Side-chain substitutions in a minibinder against a sulfur carrier subunit

A surface that mixes exposed hydrophobic side chains with acidic and polar loops poses a chemical problem: a binder must cover the nonpolar parts without stranding the groups that water would otherwise solvate. The site considered here lies on the molybdopterin synthase sulfur carrier subunit from Gammaproteobacteria, and its partner is a helical minibinder of 79 residues. All structures and binding effects described here are inferred by computation, not observed.

Target sequence: MIKVLFFGRLGDIAGAEERKVSVPEQVRTVDDLRQLLGEDGEALAKALNEPQVMVAVNQDLVEWDHVFEDEDEVAFLPPVTGG

Starting binder sequence: SLREMRDLVAMLRIVVRNAERNFTKEEGIEIFEYFLKEGKEAAKYYKKLKDESEELREEYELAKIIIKEAKKVLKKLYQ

In silico complex, binder last:
């Protein structure tokens, strides 16, 4: 089980600032996790896929191919430039 | 809101932690100028409200933290 944090407007779109998520075994990278979370609805999928969204694992910024582990904290940061 | 200010501080600390590894000088300047601008606007807004409640005082204090931390990194980047 992992903790997912949605910062800023991403939390508004997700309907929560934080989720605890049980991930299927085939969901291994943070990109896989992004796609899984996007199954909630088109608004969240679109927001998480914006080009300047960043992802952190345990407060370290990572590339989208990063493999997370059980009990990790995964945070999605919205684009910080005003767009 | 207090949630918005806490989010800004949390995001700022993540980017500060990762600044030297993950951003060029130009990228860093753009990001930390954004946080500095947001911190200054929030501080101006909350300064006149800070004595009305503990929550509003905390929001003002968080805005000052954002300003201080963003300025520190920008000073290094402009050296």
């Amino acid at each position: 089980m992992i903790k997912v944090l949605f910062f800023g407007r991403l939390g508004d779109i997700a309907g929560a600032e934080e989720r605890k998520v049980s991930v299927p075994e085939q969901v291994r990278t943070v990109d896989d996790l992004r796609q899984l979370l996007g199954e909630d609805g088109e608004a969240l999928a679109k927001a998480l896929n914006e080009p300047q969204v960043m992802v952190a694992v345990n407060q370290d910024l990572v590339e989208w191919d990063h493999v997370f582990e059980d009990e990790d904290e995964v945070a999605f940061l919205p684009p910080v430039t005003g767009g | 809101s207090l949630r918005e200010m806490r989010d800004l501080v949390a995001m700022l600390r993540i980017v500060v932690r990762n600044a030297e590894r993950n951003f060029t000088k130009e990228e860093g300047i753009e990001i930390f100028e954004y946080f500095l601008k947001e911190g200054k606007e929030a501080a101006k807004y909350y300064k006149k409200l800070k004595d009305e409640s503990e929550e509003l005082r905390e929001e003002y204090e968080l805005a000052k933290i954002i300003i201080k931390e963003a300025k520190k990194v920008l000073k290094k980047l402009y050296q």

In the starting model, the binder's first helix lies across the target's Phe7, Leu61, Leu77 and Pro78, with arginines reaching the target's Asp12, Glu17 and Asp60. The following loop meets Met54, and the second helix rests against Val80 and Thr81. Each candidate is made from the baseline, the best design so far, and compared with it. Substitutions always refer to the binder.

The first candidate combines N18G in the first helix with F23W in the loop, and it ranks about level with the baseline. The binder's Asn18 hydrogen bonds to the backbone of the target's Gln59 and Leu61, whereas glycine makes no lasting contact. Tryptophan covers the target's Met54 and Leu61 as phenylalanine does. Either both changes are tolerated or their effects cancel. The baseline is unchanged.

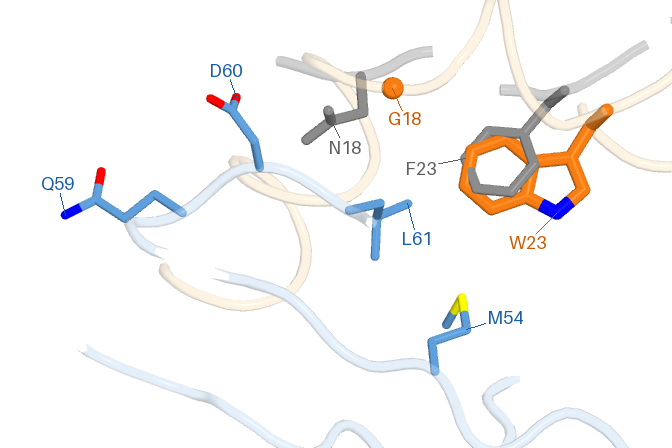
N18G and F23W near the target's Met54, Gln59, Asp60 and Leu61, with old side chains in gray, new ones in orange and target residues in blue. The close-ups each come from a single predicted structure, whose polar contacts are dashed; the text counts only contacts that most of the models share.

M11Y, in the first helix, is computed to be unfavorable. Methionine lies against the target's Phe7, Leu77 and Pro78. Tyrosine leaves Phe7, reaches Met54 and Val80, and hydrogen bonds to the Pro78 backbone. Meanwhile the binder's Asp7 and Ile31 lose their target contacts, which suggests that the rigid ring is accommodated at its neighbors' expense. Met11 stays.

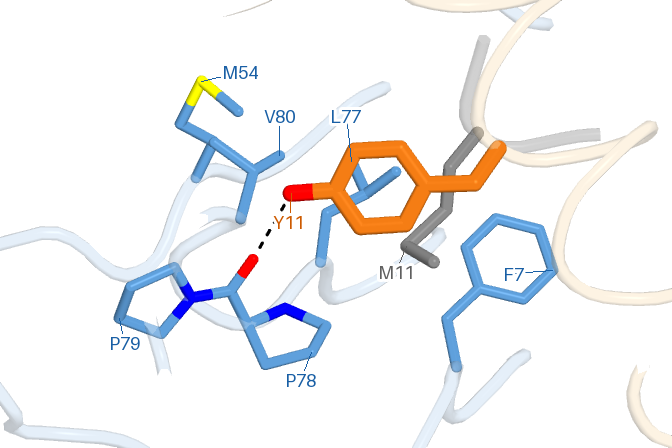
M11Y beside the target's Phe7, Met54, Leu77, Pro78 and Val80.

Pairing V15F in the first helix with E52L in a loop is predicted to boost binding. Valine only grazes the target's Met54, while phenylalanine extends to Met54, Leu61, Leu77 and Val80. Position 52 has no stable target contact with either side chain. Burial of this hydrophobic patch is a plausible explanation, although the substitutions are not tested separately. Both enter the baseline.

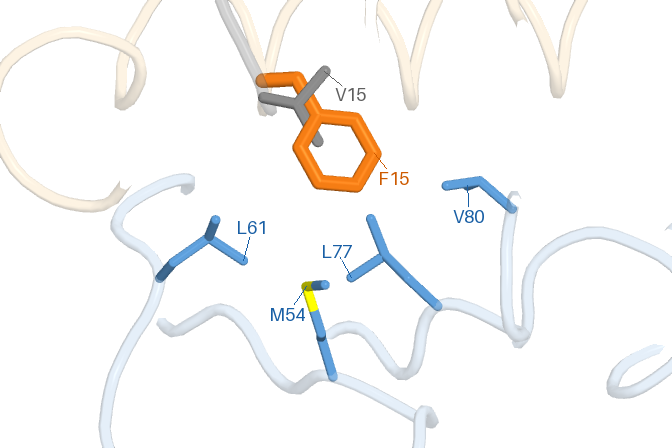
V15F among the target's Met54, Leu61, Leu77 and Val80.

D7L and R21F, both in the first helix, together rank worse. Leucine still touches the target's Phe7 and adds Glu17, but it cannot form the aspartate's hydrogen bond to the Gly8 backbone. Position 21 loses what is by now a marginal contact with the target's Asp60. The binder's Arg3 also gives up its salt bridge to the target's Asp12, and binder Phe15 leaves target Leu61. These polar margins may be poorly served by hydrophobic groups, and neither substitution is kept.

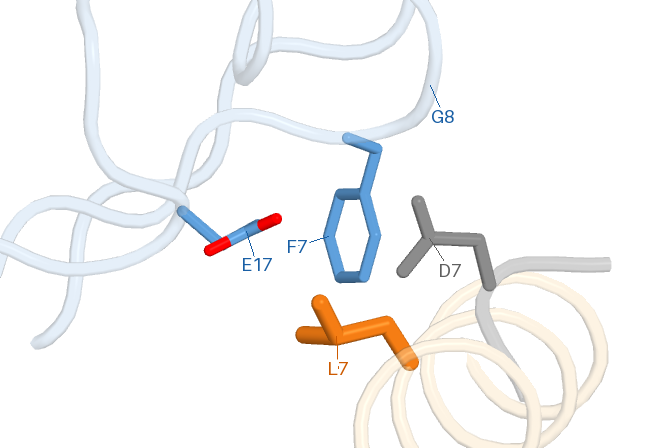
D7L with the target's Phe7, Gly8 and Glu17.

The next candidate, F15H with R17S, is inferior by the score, and by a wide margin. Of the hydrophobic patch covered by phenylalanine, the smaller, more polar histidine retains only the target's Met54. Serine loses the arginine's salt bridge to Asp60 and its packing and backbone hydrogen bond with Gln59. Nonpolar and polar contacts in the first helix disappear together, so the cost cannot be apportioned. The pair is discarded.

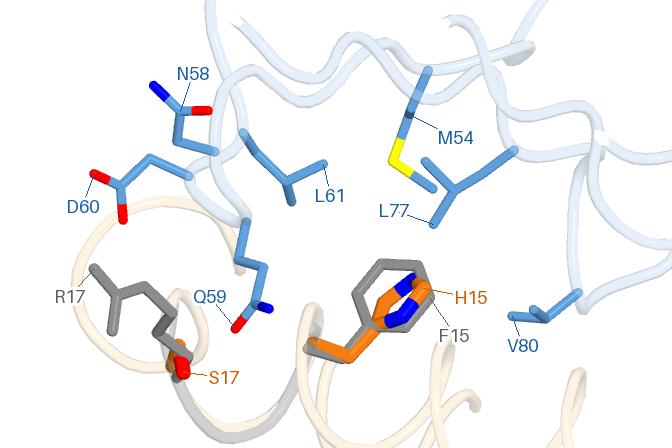
F15H and R17S with the target's Met54, Gln59, Asp60, Leu61, Leu77 and Val80.

On its own, R17N is expected to hurt binding. Asparagine can form hydrogen bonds, but it is short and uncharged, and it makes no persistent contact with the target's Gln59 or Asp60. This single change suggests that reaching that loop matters, without distinguishing the arginine's charge from its packing. Arg17 remains.

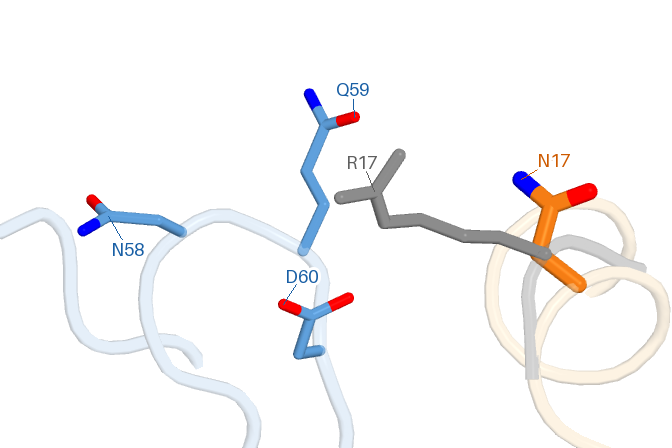
R17N facing the target's Asn58, Gln59 and Asp60.

In the second helix, Y34K with F35A is predicted to diminish binding sharply. Tyrosine packs against the target's Val80, whereas lysine merely brushes the tail from Val80 to Gly83. Alanine loses the phenylalanine's faint contact with Val80. Removing both rings probably leaves that valine less well covered and may also loosen the binder's own core. The baseline keeps both aromatic residues.

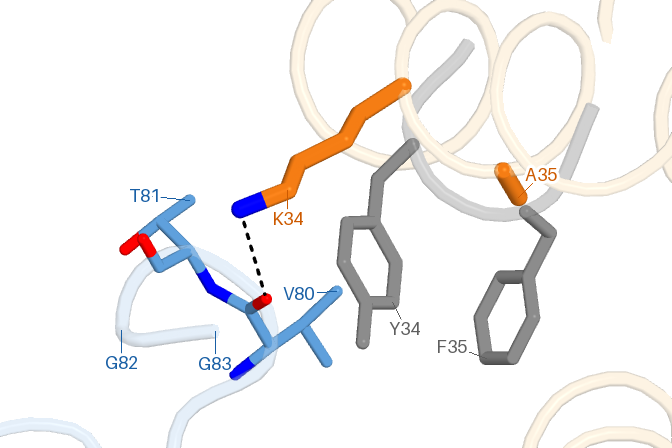
Y34K and F35A along the target's Val80, Thr81, Gly82 and Gly83.

When M11F is combined with R17V, the design ranks far worse. Phenylalanine meets the same target residues as methionine, but valine hardly reaches Gln59 and offers Asp60 no salt bridge. Further along, the binder's Asp7 leaves the target's Phe7 and Gly8 and approaches the like-charged Glu17, while binder Arg3 parts from target Asp12. The disturbance at Asp7 recalls M11Y and may again reflect a bulky ring, though R17V could contribute substantially. Neither is adopted.

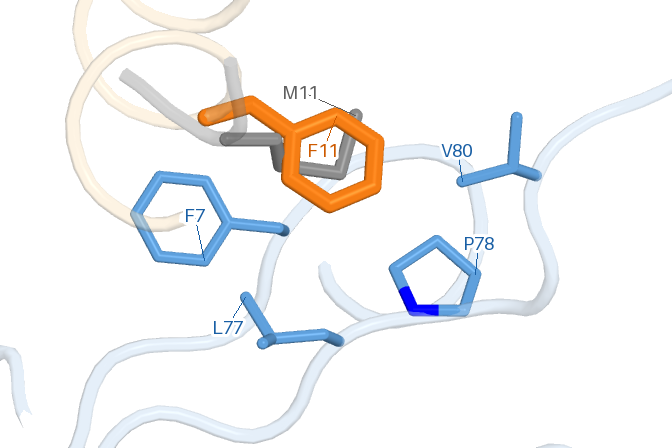
M11F against the target's Phe7, Leu77, Pro78 and Val80.

A19L, also in the first helix, is superior by the score. Neither alanine nor leucine holds a contact with the target, although the binder's Ile14 now also touches the target's Ala56. The leucine may improve packing within the binder and subtly adjust the helix, but the contacts do not establish this. A19L joins V15F and E52L in the baseline.

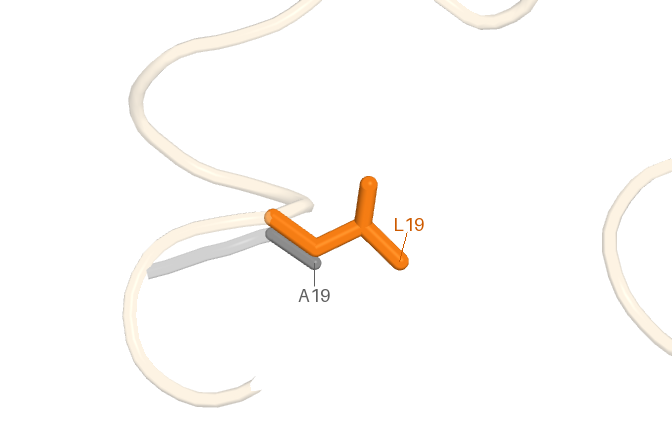
A19L, with no target residue close enough to be drawn.

E55D, in the third helix, is computed to be neutral. It shortens an acidic side chain that does not engage the target in either form. A hydrogen bond from the binder's Arg3 to the backbone of the target's Gly8 disappears without evident cost. The baseline retains Glu55.

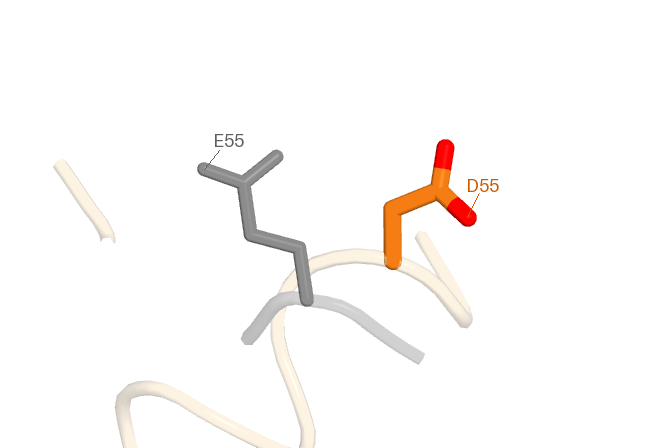
E55D, shown with no target residue nearby.

The combination of M11N with K37S is computed to be strongly unfavorable. Asparagine loses the target's Phe7 and Pro78 and scarcely touches Leu77, and the binder's Phe15 slips off the target's Leu61. Position 37, in the second helix, stays clear of the target throughout. A short amide in a nonpolar environment is the likelier cause, though K37S is not excluded. Both are dropped.

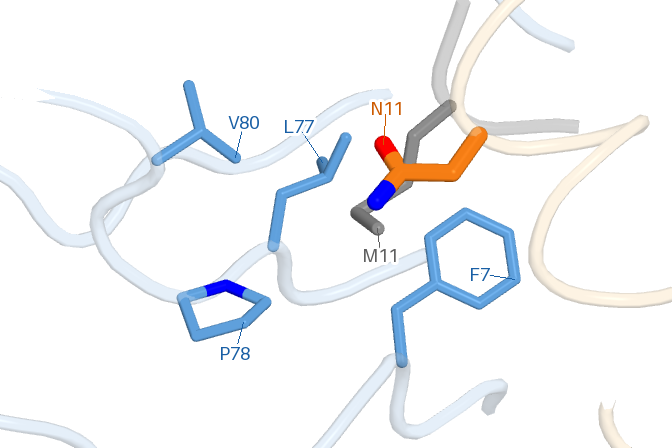
M11N near the target's Phe7, Leu77, Pro78 and Val80.

R17L together with the second-helix substitution E30D leaves predicted binding essentially unchanged. Leucine preserves packing against the target's Gln59 but loses the salt bridge to Asp60, which the binder's Arg21 now supplies. The shorter acid at position 30 keeps only a tenuous contact with the target's Thr81. Arginine thus appears replaceable at 17, perhaps because leucine reaches Gln59 better than serine, asparagine or valine while a neighbor provides the charge. The baseline stands.

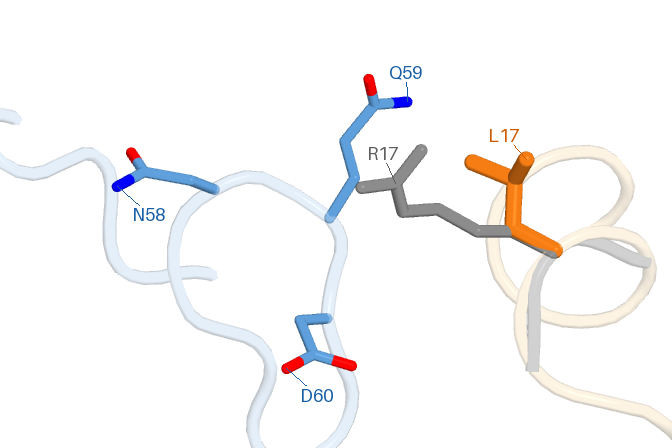
R17L alongside the target's Asn58, Gln59 and Asp60.

A candidate carrying I14V and E30K is expected to hurt binding. In the first helix, isoleucine spans the target's Phe7, Ala56, Gln59, Leu61 and Leu77, but valine, one carbon smaller, keeps only Leu61 and Leu77. The binder's Phe15 also loses the target's Leu61. Lysine reverses the charge at position 30 and only skims Thr81. Underfilling at position 14 is a reasonable but unisolated explanation, and neither change is carried forward.

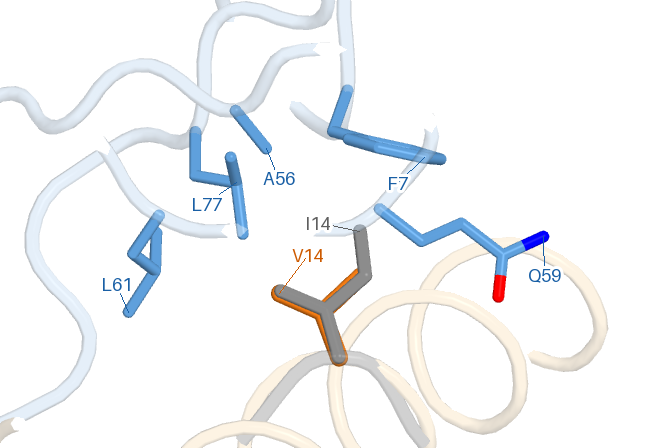
I14V among the target's Phe7, Ala56, Gln59, Leu61 and Leu77.

At the end of the first helix, N22E ranks neither better nor worse. Glutamate rests on the target's Leu61 as asparagine does, while bringing a negative charge near the target's Glu63. Water may screen the repulsion at this edge of the site. Asn22 is retained.

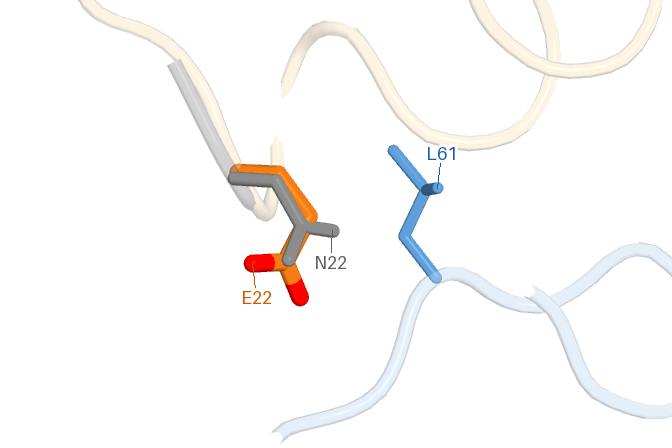
N22E next to the target's Leu61.

The loop substitution F23L is predicted to diminish binding. Phenylalanine contacts both Met54 and Leu61 of the target, whereas leucine reaches only Leu61. The binder's Ile14 also loses the target's Ala56, and binder Asn22 loses Leu61. Since tryptophan preserves the Met54 contact in the first candidate, the position seems to need a large ring's reach, beyond hydrophobicity alone. Phe23 stays.

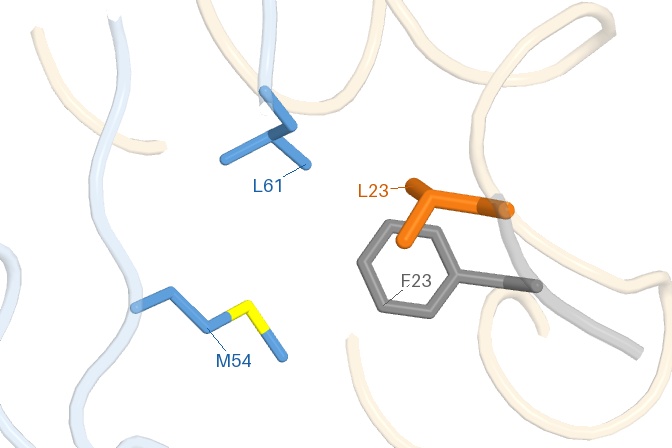
F23L with the target's Met54 and Leu61.

V9R, in the first helix, is equivalent to the baseline by the score. Neither side chain engages the target, so the added charge finds no partner there. The hydrogen bond between binder Arg3 and target Gly8 again lapses with no apparent penalty. The substitution is not taken up.

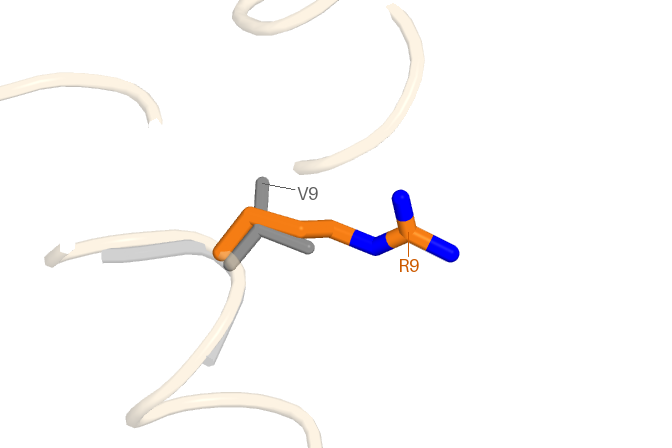
V9R, with no target residue within drawing range.

With Y45K in the second helix, the design ranks much as before. Neither tyrosine nor lysine makes a stable target contact, and the loss of packing between binder Phe15 and target Leu61 is evidently tolerated. This contrasts with the earlier candidate that removes rings facing the target from the same helix. The baseline is unaltered.

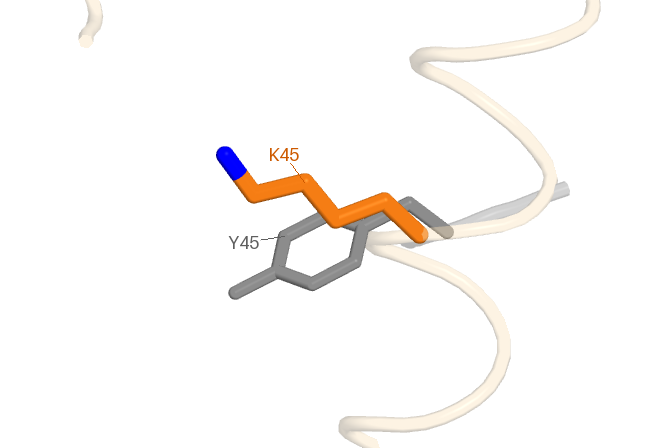
Y45K, shown without any neighboring target residue.

M11L combined with Y34W is computed to be unfavorable. Leucine keeps the target's Phe7 and Leu77 but trades Pro78 for Val80. Tryptophan still packs against Val80 and adds a hydrogen bond to its backbone. However, the binder's Arg3 and Asp7 both lose hydrogen bonds to the target's Gly8, and the salt bridge to Asp12 breaks. The new bond apparently fails to offset these losses, for which either substitution could be responsible. Neither is kept.

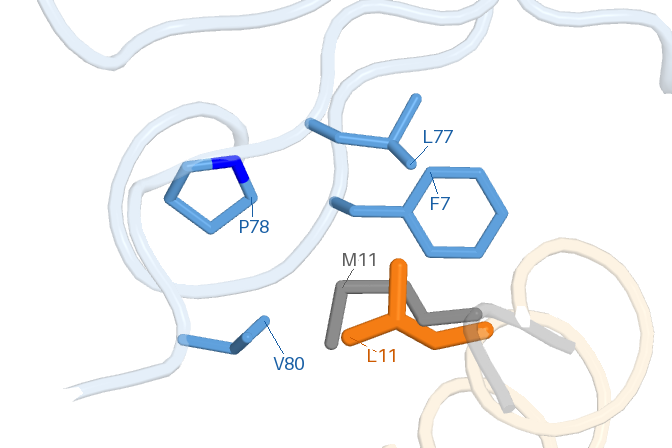
M11L beside the target's Phe7, Leu77, Pro78 and Val80.

The best design overall carries V15F, A19L and E52L. It ranks far better than the starting design, and its interface is predicted with confidence.

Final binder sequence: SLREMRDLVAMLRIFVRNLERNFTKEEGIEIFEYFLKEGKEAAKYYKKLKDLSEELREEYELAKIIIKEAKKVLKKLYQ

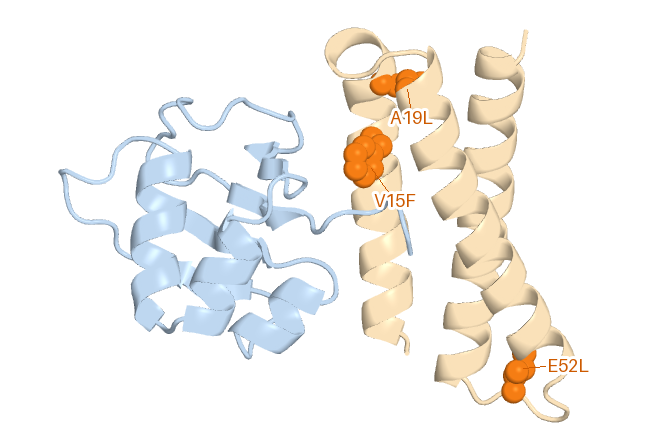
The final complex, with the target in pale blue, the binder in pale orange and the side chains that differ from the start as orange spheres.

The predictions favor close hydrophobic coverage of the target's Phe7, Met54, Leu61, Leu77, Pro78 and Val80. On the binder, this means flexible methionine at 11, isoleucine at 14, phenylalanine at 15, a large aromatic residue at 23 and tyrosine at 34. Every candidate replacing Met11 ranks worse, although only tyrosine is tested alone, and the evidence for 14, 15 and 34 comes from paired substitutions. Leucine at 19 is also favored, without directly engaging the target.

Around this center, the models favor Arg3 and Asp7 on the binder to meet the target's Asp12 and Gly8, and a side chain at 17 long enough to reach the target's Gln59, with an arginine at 17 or 21 to pair with Asp60. Binder positions 9, 22, 45 and 55 tolerate the changes tried. The predictions argue against smaller or more polar residues over the hydrophobic patch, short side chains at 17, and added bulk that gains local contacts while displacing the polar ones nearby.